The target is an S-protein homolog from Maleae, possibly a single domain of it.

Target sequence: MKGTILRQFSYSLLLLVFSICPSTSDIFPGKKHFVRVVNDLEAKRLDVHCYSADDVIDRTLSTKGEQLEFEFRSVVNTYWNCSMNSVVGHVEIEAYISEDPLIDECGGVHCIWNAREDGIYLYRIKHSDYVKKYDWIPKPLRVRSIKRNVRP

Starting binder sequence: DPWLDRLLAKAERYADEYERALDRGEDPGLPAKRLKGSLRHLAEVIPEGTPERAEFEALYRRYEELERRRAQ

Backbone model:
Amino acid sequence: MKGTILRQFSYSLLLLVFSICPSTSDIFPGKKHFVRVVNDLEAKRLDVHCYSADDVIDRTLSTKGEQLEFEFRSVVNTYWNCSMNSVVGHVEIEAYISEDPLIDECGGVHCIWNAREDGIYLYRIKHSDYVKKYDWIPKPLRVRSIKRNVRP
Amino acid sequence: DPWLDRLLAKAERYADEYERALDRGEDPGLPAKRLKGSLRHLAEVIPEGTPERAEFEALYRRYEELERRRAQ
Repeated sequence: MKGTILRQFSYSLLLLVFSICPSTSDIFPGKKHFVRVVNDLEAKRLDVHCYSADDVIDRTLSTKGEQLEFEFRSVVNTYWNCSMNSVVGHVEIEAYISEDPLIDECGGVHCIWNAREDGIYLYRIKHSDYVKKYDWIPKPLRVRSIKRNVRP
Repeated sequence: DPWLDRLLAKAERYADEYERALDRGEDPGLPAKRLKGSLRHLAEVIPEGTPERAEFEALYRRYEELERRRAQ
């Protein structure tokens, strides 16, 4: 038996720490990332509802150019969905997914989404351009006509 | 409602992915978290007493079963 228990524990602890070298992504608190939603509709209100597993953010963007931006720490299995509602329609987008090709397409720590009349666009930071990713789901027309026979 | 049908279909896709991960012994973490968040959203937007509400409630029960299965 060695003369001191502390020296033996020290060596054993060192070897144990080397043997349990975890992956870098699992032991860090995650890097700060951002989702931004921009109202790019001409004279139209945009209602935004973003959510993760545990968090919800609601915002009304009343006019063109208004935006919602929020920060979060991205770890394994981090995601954010954003539902958007306007007179143009409804849509839900997958605004952020950790370790997904979307993050490379965003091109930075911000994933930036523009709501336009014809769909939802991702701004690609490294390309300085926009790509349409989603179409609006149109709202049903409210019919005030005499065609009452089609009502259930 | 086409909007509610789309949200329910997405949540069902997440439930399918969760179940597949459990069947294959893969990490179900992402689909489980997506299903949880989707169900919370659906609970807020689906009116009581609609066919969509019944579908949501069935999906919530499926989520609870998947959670129990995962904990085993």

All structures and changes in binding described here are predictions from computation, and none has been measured.

The first variant puts phenylalanine in place of the binder's Leu30, lysine in place of Gly37 and tyrosine in place of Arg40, for a large predicted loss against the starting design. All three sit on the second helix. Originally, Leu30 rests on the target's Asn77 and Tyr79, Gly37 skims target Tyr51 to Ala53, and Arg40 hydrogen-bonds to the target backbone at Ser52, Ala53 and Asp55. The variant has no reliable pose, perhaps because lysine crowds the space glycine leaves. The start remains the template, the best design so far, on which each variant is built.

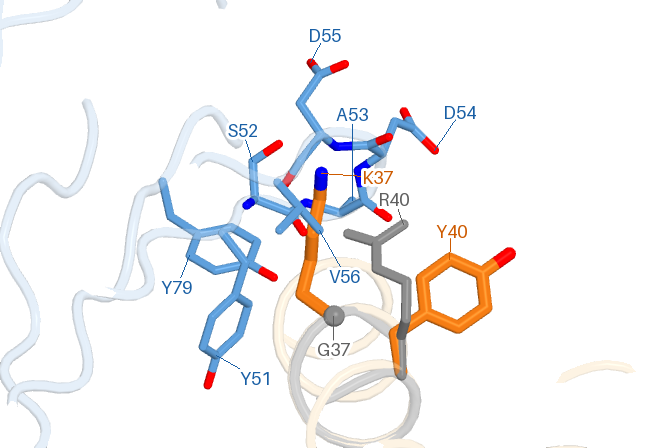
Binder Tyr40 and Lys37 overlaid on the template's pose near target Tyr51 to Val56, with old side chains gray, new ones orange and target residues blue. Throughout, dashed lines are the polar contacts of just the one model drawn; the text follows the consensus of the predictions, so the two can differ.

Alanine in place of Leu30, tyrosine in place of Gly37 and asparagine in place of Arg40 also bring a large predicted loss. No dependable pose emerges. Alanine offers less packing surface, tyrosine adds bulk close to the target, and asparagine may be too short to reach the backbone that arginine binds.

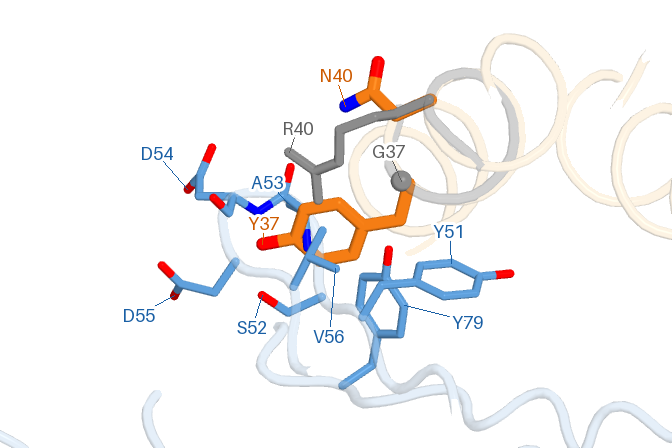
Binder Tyr37 and Asn40 overlaid on the template's pose near target Tyr51 to Val56.

With glutamate in place of Leu30 and alanine in place of Glu44, the predicted loss is large. The model cannot place this binder with confidence. Since Glu44 only grazes the target's His49, the likelier cause is a charge where leucine covered the target's Tyr79.

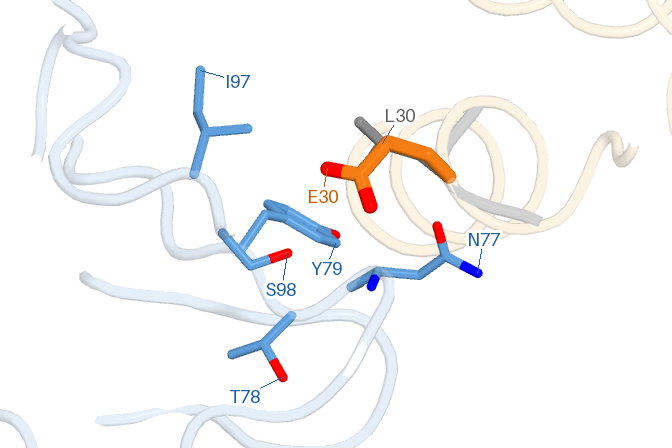
Binder Glu30 overlaid on the template's pose near target Asn77 and Tyr79.

Phenylalanine in place of Trp3 and alanine in place of Pro51 give a predicted gain. On the first helix, the smaller ring still lies against the target's His90, Val91 and Glu92, but gives up tryptophan's hydrogen bond to His90 and its packing on Ser83 and Ile137. Binder position 51, on the third helix, has no lasting target contact either way. The contacts do not explain the gain, and both swaps enter the template.

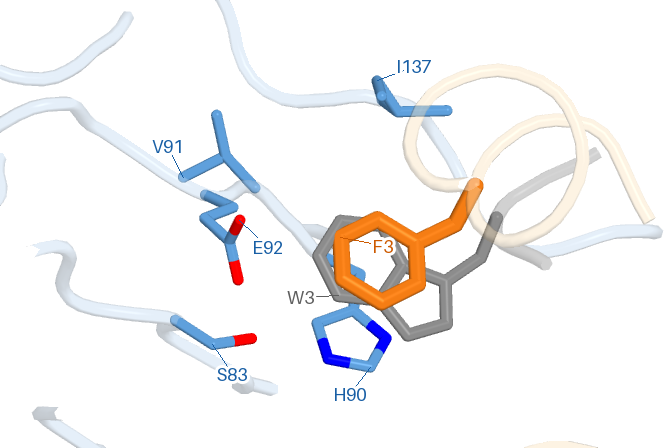
Phenylalanine in place of binder Trp3, beside target His90, Val91 and Glu92.

A large predicted loss follows from tyrosine in place of Phe3 and isoleucine in place of both Leu7 and Leu30. Tyr3 adds a hydrogen bond to the target's Ser83, and Ile7 still touches target Glu92. Ile30, however, loses the backbone hydrogen bond to target Asn77 and the packing on Tyr79. Contacts shift elsewhere too, with binder Tyr14 and Arg34 releasing target Glu94 as Lys10 pairs with it. Isoleucine branches close to the backbone, which may change how the helices sit.

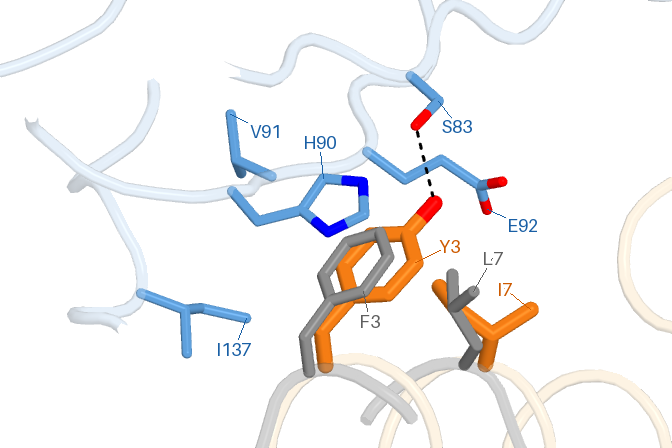
Binder Tyr3 and Ile7 beside target Ser83, His90 and Glu92.

The next variant has tyrosine in place of Phe3, lysine in place of Arg6 and glutamine in place of Arg40, and its predicted loss is large. Its position on the target is uncertain. Lysine keeps the charge of Arg6, which leans on target Ile137, while glutamine lacks the reach and charged tip that suit Arg40 to the target's backbone oxygens.

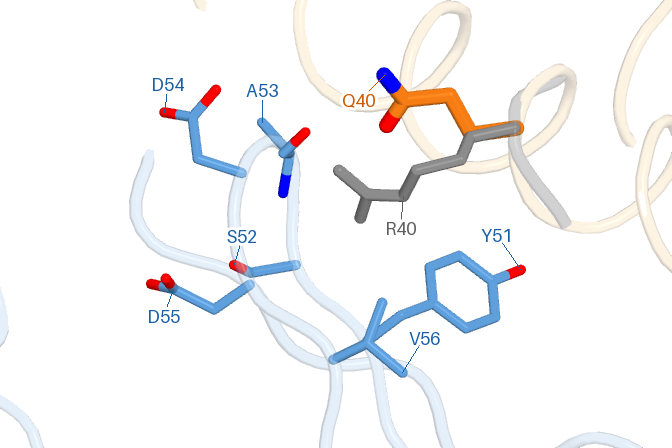
Binder Gln40 overlaid on the template's pose near target Ser52, Ala53 and Asp55.

Histidine in place of Leu7, isoleucine in place of Arg34 and phenylalanine in place of His41 produce a large predicted loss. There is no trustworthy pose to inspect. Isoleucine cannot form Arg34's salt bridge with target Glu94, nor phenylalanine His41's hydrogen bond to target Glu92, so these acids may be left without good partners.

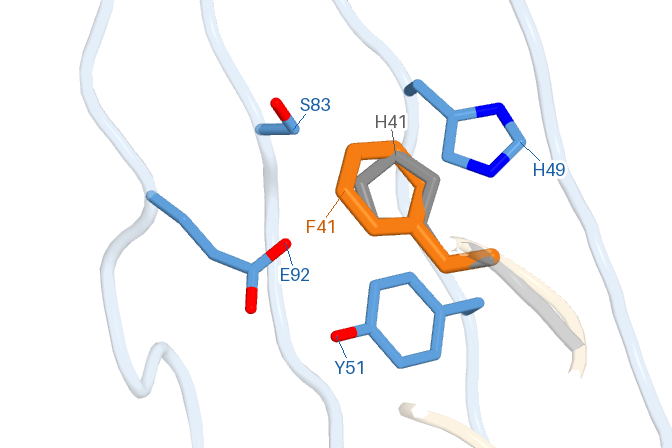
Binder Phe41 overlaid on the template's pose near target His49, Tyr51 and Glu92.

Putting phenylalanine in place of Arg34 and methionine in place of Gly37 leads to a large predicted loss. No convincing pose is found. Arginine both packs on the target's Tyr79 and Ile97 and pairs with Glu94, whereas a phenyl ring can only pack. Methionine may also need more room than position 37 has.

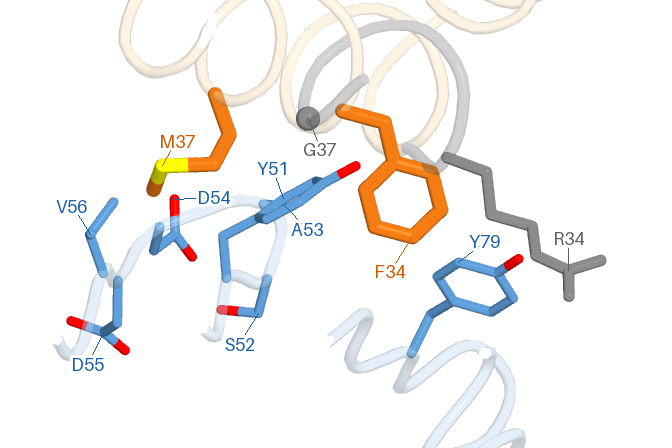
Binder Met37 and Phe34 with target Tyr51, Ala53 and Tyr79.

Tyrosine in place of Phe3, histidine in place of Arg6 and methionine in place of Tyr14 yield a predicted gain. Tyr3 hydrogen-bonds to the target's Ser83, His6 keeps the packing on Ile137, and Met14 drops tyrosine's bond to target Glu94. Binder Lys10 gains a bond to the backbone of target Glu92, and His41 switches its bond from target Glu92 to His49. No single swap can take the credit, though Tyr3 is evidently tolerated, and all three carry forward.

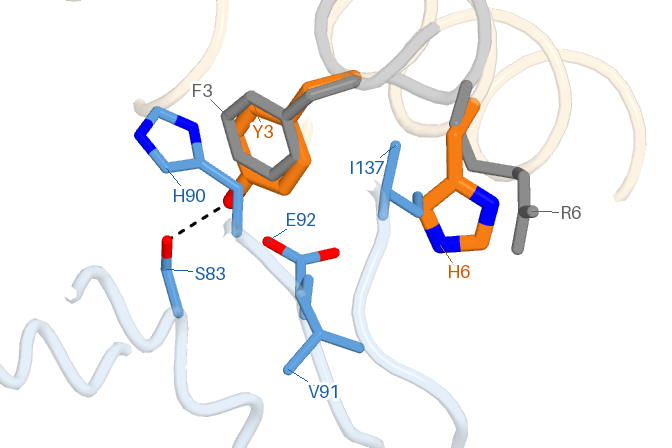
Binder Tyr3 and His6 beside target Ser83, His90 and Ile137.

Phenylalanine in place of Tyr3, methionine in place of Lys10 and tyrosine in place of Met14 make for a further predicted gain. Phe3 trades the bond to target Ser83 for packing on Glu92, and Tyr14 hydrogen-bonds to target Asn81 and Glu94. Met10 lies across target Glu92 and Glu94, giving up lysine's salt bridges. Binder His41 returns to target Glu92, and His6 now packs there too. With other polar partners present, these acids may be well served by a neutral chain against their stems. This variant becomes the template.

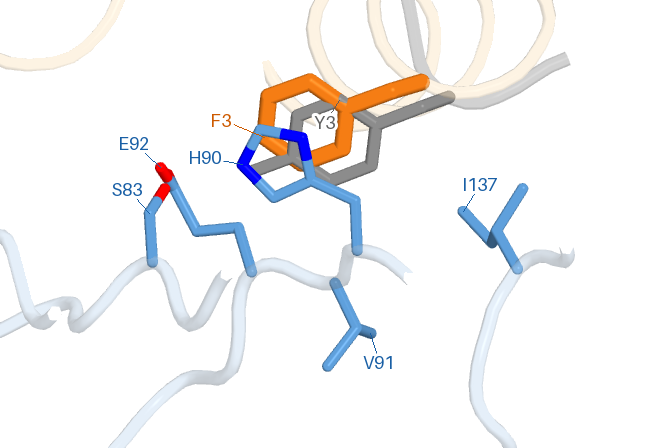
Phenylalanine in place of binder Tyr3, beside target Ser83, His90 and Glu92.

Glutamine in place of Arg13, glutamate in place of Asp27 and methionine in place of Leu30 result in a predicted loss. Met30 keeps the backbone bond to target Asn77 and reaches Tyr79, although binder Lys33 stops packing on that ring. The swap at loop position 27 removes only a glancing contact. Gln13 forfeits the first helix's salt bridge to target Glu94, a plausible cause.

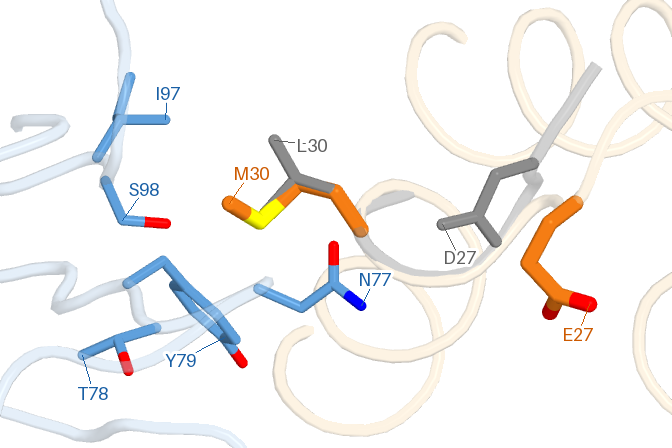
Binder Met30 and Glu27 near target Asn77 and Tyr79.

For glutamine in place of Phe3 and valine in place of Gly37, the predicted loss is large. The binder finds no well-defined pose. Glutamine removes the ring lying on target His90 to Glu92, and valine adds branched bulk facing target Tyr51. Either could be responsible.

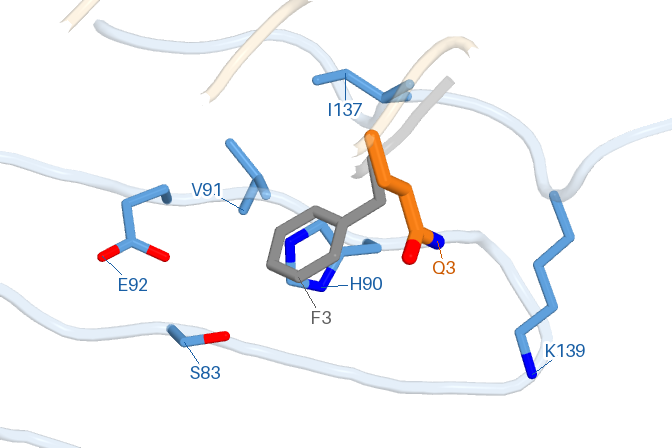
Binder Gln3 beside target His90, Val91 and Glu92.

A variant with glutamine in place of Lys33, leucine in place of His41 and valine in place of Glu52 shows a large predicted loss. Its pose is unreliable. Binder Glu52 scarcely meets the target, so the other swaps are more suspect. Lysine's long chain runs along target Ala53, Asn77 and Tyr79, while histidine packs on target His49 and Tyr51 and makes a hydrogen bond that leucine cannot.

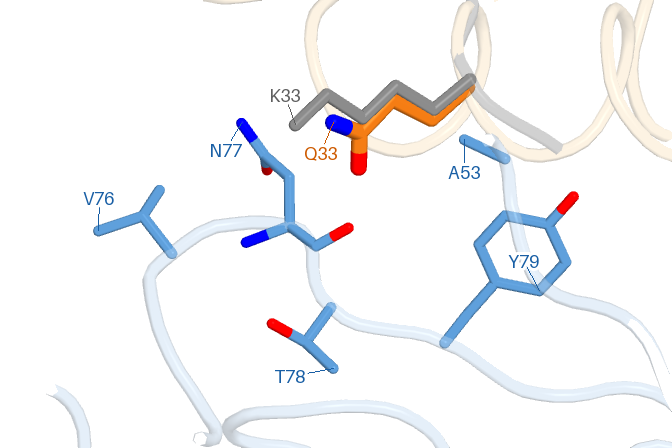
Binder Gln33 overlaid on the template's pose near target Ala53, Asn77 and Tyr79.

Histidine in place of Phe3, proline in place of Lys33 and serine in place of Gly37 incur a large predicted loss. Again the model settles on no pose. Proline probably distorts the second helix where its backbone bonds to target Tyr79, so this says little about histidine or serine alone.

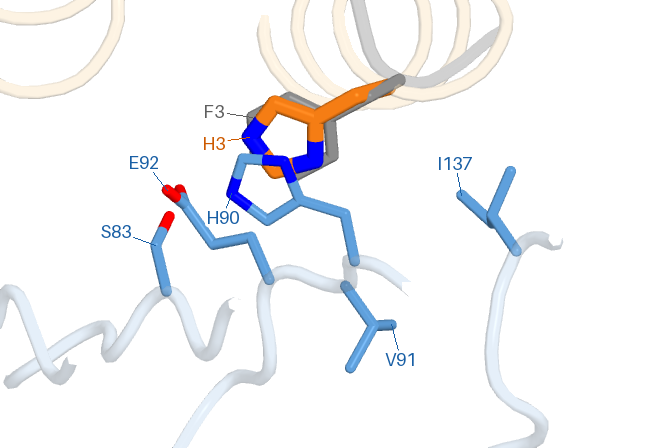
Binder His3 overlaid on the template's pose near target His90, Val91 and Glu92.

With threonine in place of Gly29 and tyrosine in place of both Arg34 and His41, the model gives a large predicted loss. The binder moves to a different pose, with Tyr34 on the target's Gly107 and Lys126, Tyr41 on Ile112 and Tyr123, and Thr29 making no regular contact. The move suggests that the original site suits the arginine and histidine better.

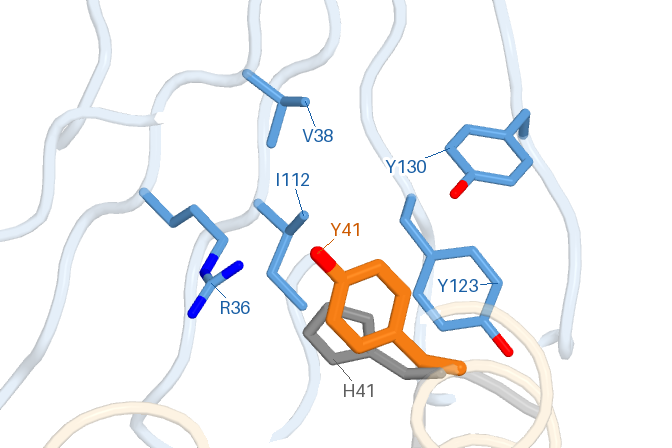
Tyrosine in place of binder His41 near target Ile112 and Tyr123, with the template laid onto the variant's pose.

Glutamate in place of Asp1, arginine in place of Lys33 and proline in place of Arg40 amount to a predicted loss. Position 1 stays peripheral. Arg33 retains the backbone bond to target Tyr79 and adds a salt bridge to Asp54 and a bond to Asn77's backbone, but no longer packs on Asn77 or Tyr79. Pro40 abandons the bonds to target Ser52 and Ala53 and may strain the helix, which could outweigh those additions.

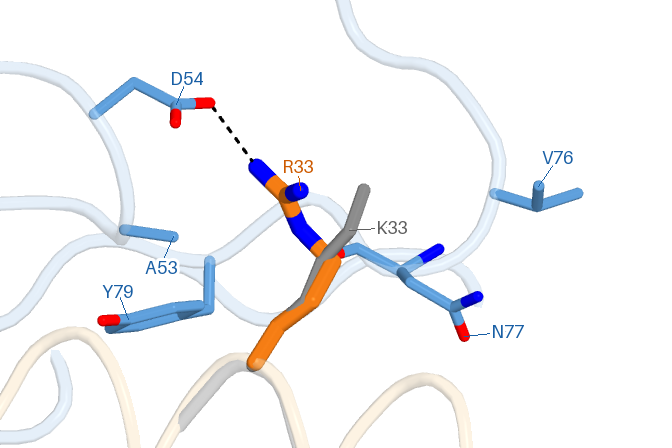
Arginine in place of binder Lys33, beside target Ala53, Asp54, Asn77 and Tyr79.

Combining glutamine in place of Arg13 with valine in place of both Leu30 and Glu52 brings a large predicted loss. The salt bridge from position 13 to target Glu94 disappears again, as does Glu52's faint contact with target Arg148. Val30 touches target Asn77 but, like isoleucine earlier, loses the backbone bond. The smaller loss when Gln13 came with Met30 hints that branching near the backbone is costly here.

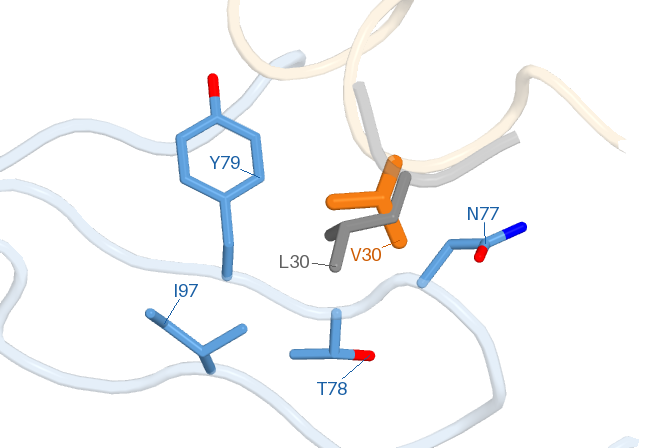
Valine in place of binder Leu30, near target Asn77 and Tyr79.

The predicted loss is large for glutamine in place of Arg34, phenylalanine in place of Gly37 and tyrosine in place of His41. Phe37 packs on the target's Tyr51 and Ala53, and Tyr41 bonds to Ser83 instead of Glu92. Gln34 keeps target Tyr79 but loses Ile97 and the Glu94 salt bridge, while binder Lys33 comes away from target Ala53 and Asn77. The added rings may prop the helix away from its usual seat.

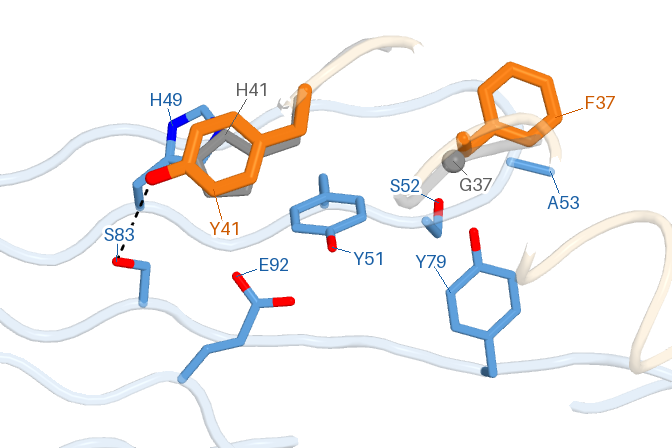
Binder Tyr41 and Phe37 beside target His49, Tyr51, Ala53 and Ser83.

Tryptophan in place of Phe3, tyrosine in place of Leu7 and glutamate in place of Tyr14 give a large predicted loss. No credible pose results. The starting design accommodates Trp3, so likelier problems are Tyr7 crowding target Glu92 or Glu14 being repelled by target Glu94.

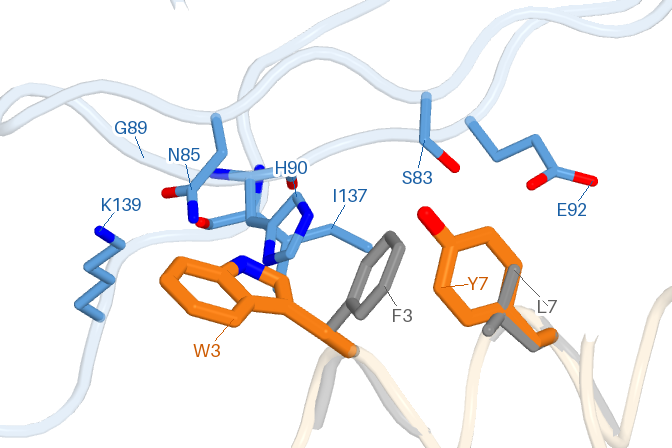
Binder Trp3 and Tyr7 overlaid on the template's pose near target Ser83, His90 and Glu92.

The best design is the tenth variant, with a confidently modelled interface and a large predicted gain over the start. It has phenylalanine in place of Trp3, histidine in place of Arg6, methionine in place of Lys10 and alanine in place of Pro51.

Final binder sequence: DPFLDHLLAMAERYADEYERALDRGEDPGLPAKRLKGSLRHLAEVIPEGTAERAEFEALYRRYEELERRRAQ

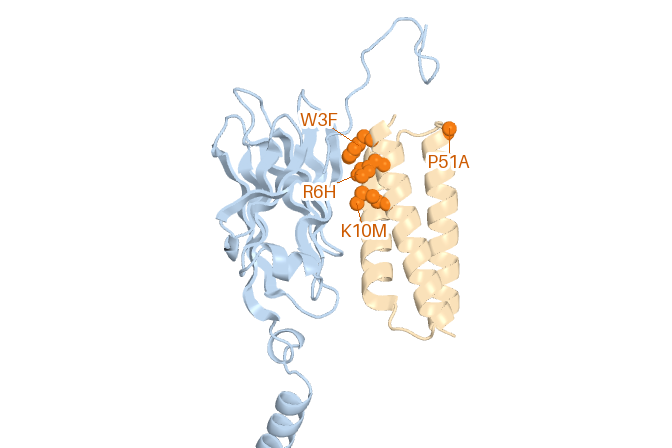
The final complex, with the target pale blue, the binder pale orange and side chains that differ from the start as orange spheres.

On the binder's first helix, the predictions favor phenylalanine or tyrosine at position 3 against target His90 and Val91, with His6, Leu7 and Met10 gathered around target Glu92. Target Glu94 is best served by binder Arg13 and Arg34 as salt-bridge partners, with a hydrogen bond from Tyr14, though that bond is dispensable in one improved variant.

On the second helix, they favor Leu30 and Lys33 along the target's Asn77 to Tyr79, glycine at position 37, a long hydrogen-bond donor such as Arg40 for the backbone of target Ser52 and Ala53, and His41 between target His49, Tyr51 and Glu92. They argue against any side chain at 37, valine or isoleucine at 30, proline within this helix, and replacing Arg34 or His41 with residues that lose their links to the target's glutamates. Every variant that alters the second helix gives a predicted loss, but swaps always come in groups, so each single-position preference remains an inference.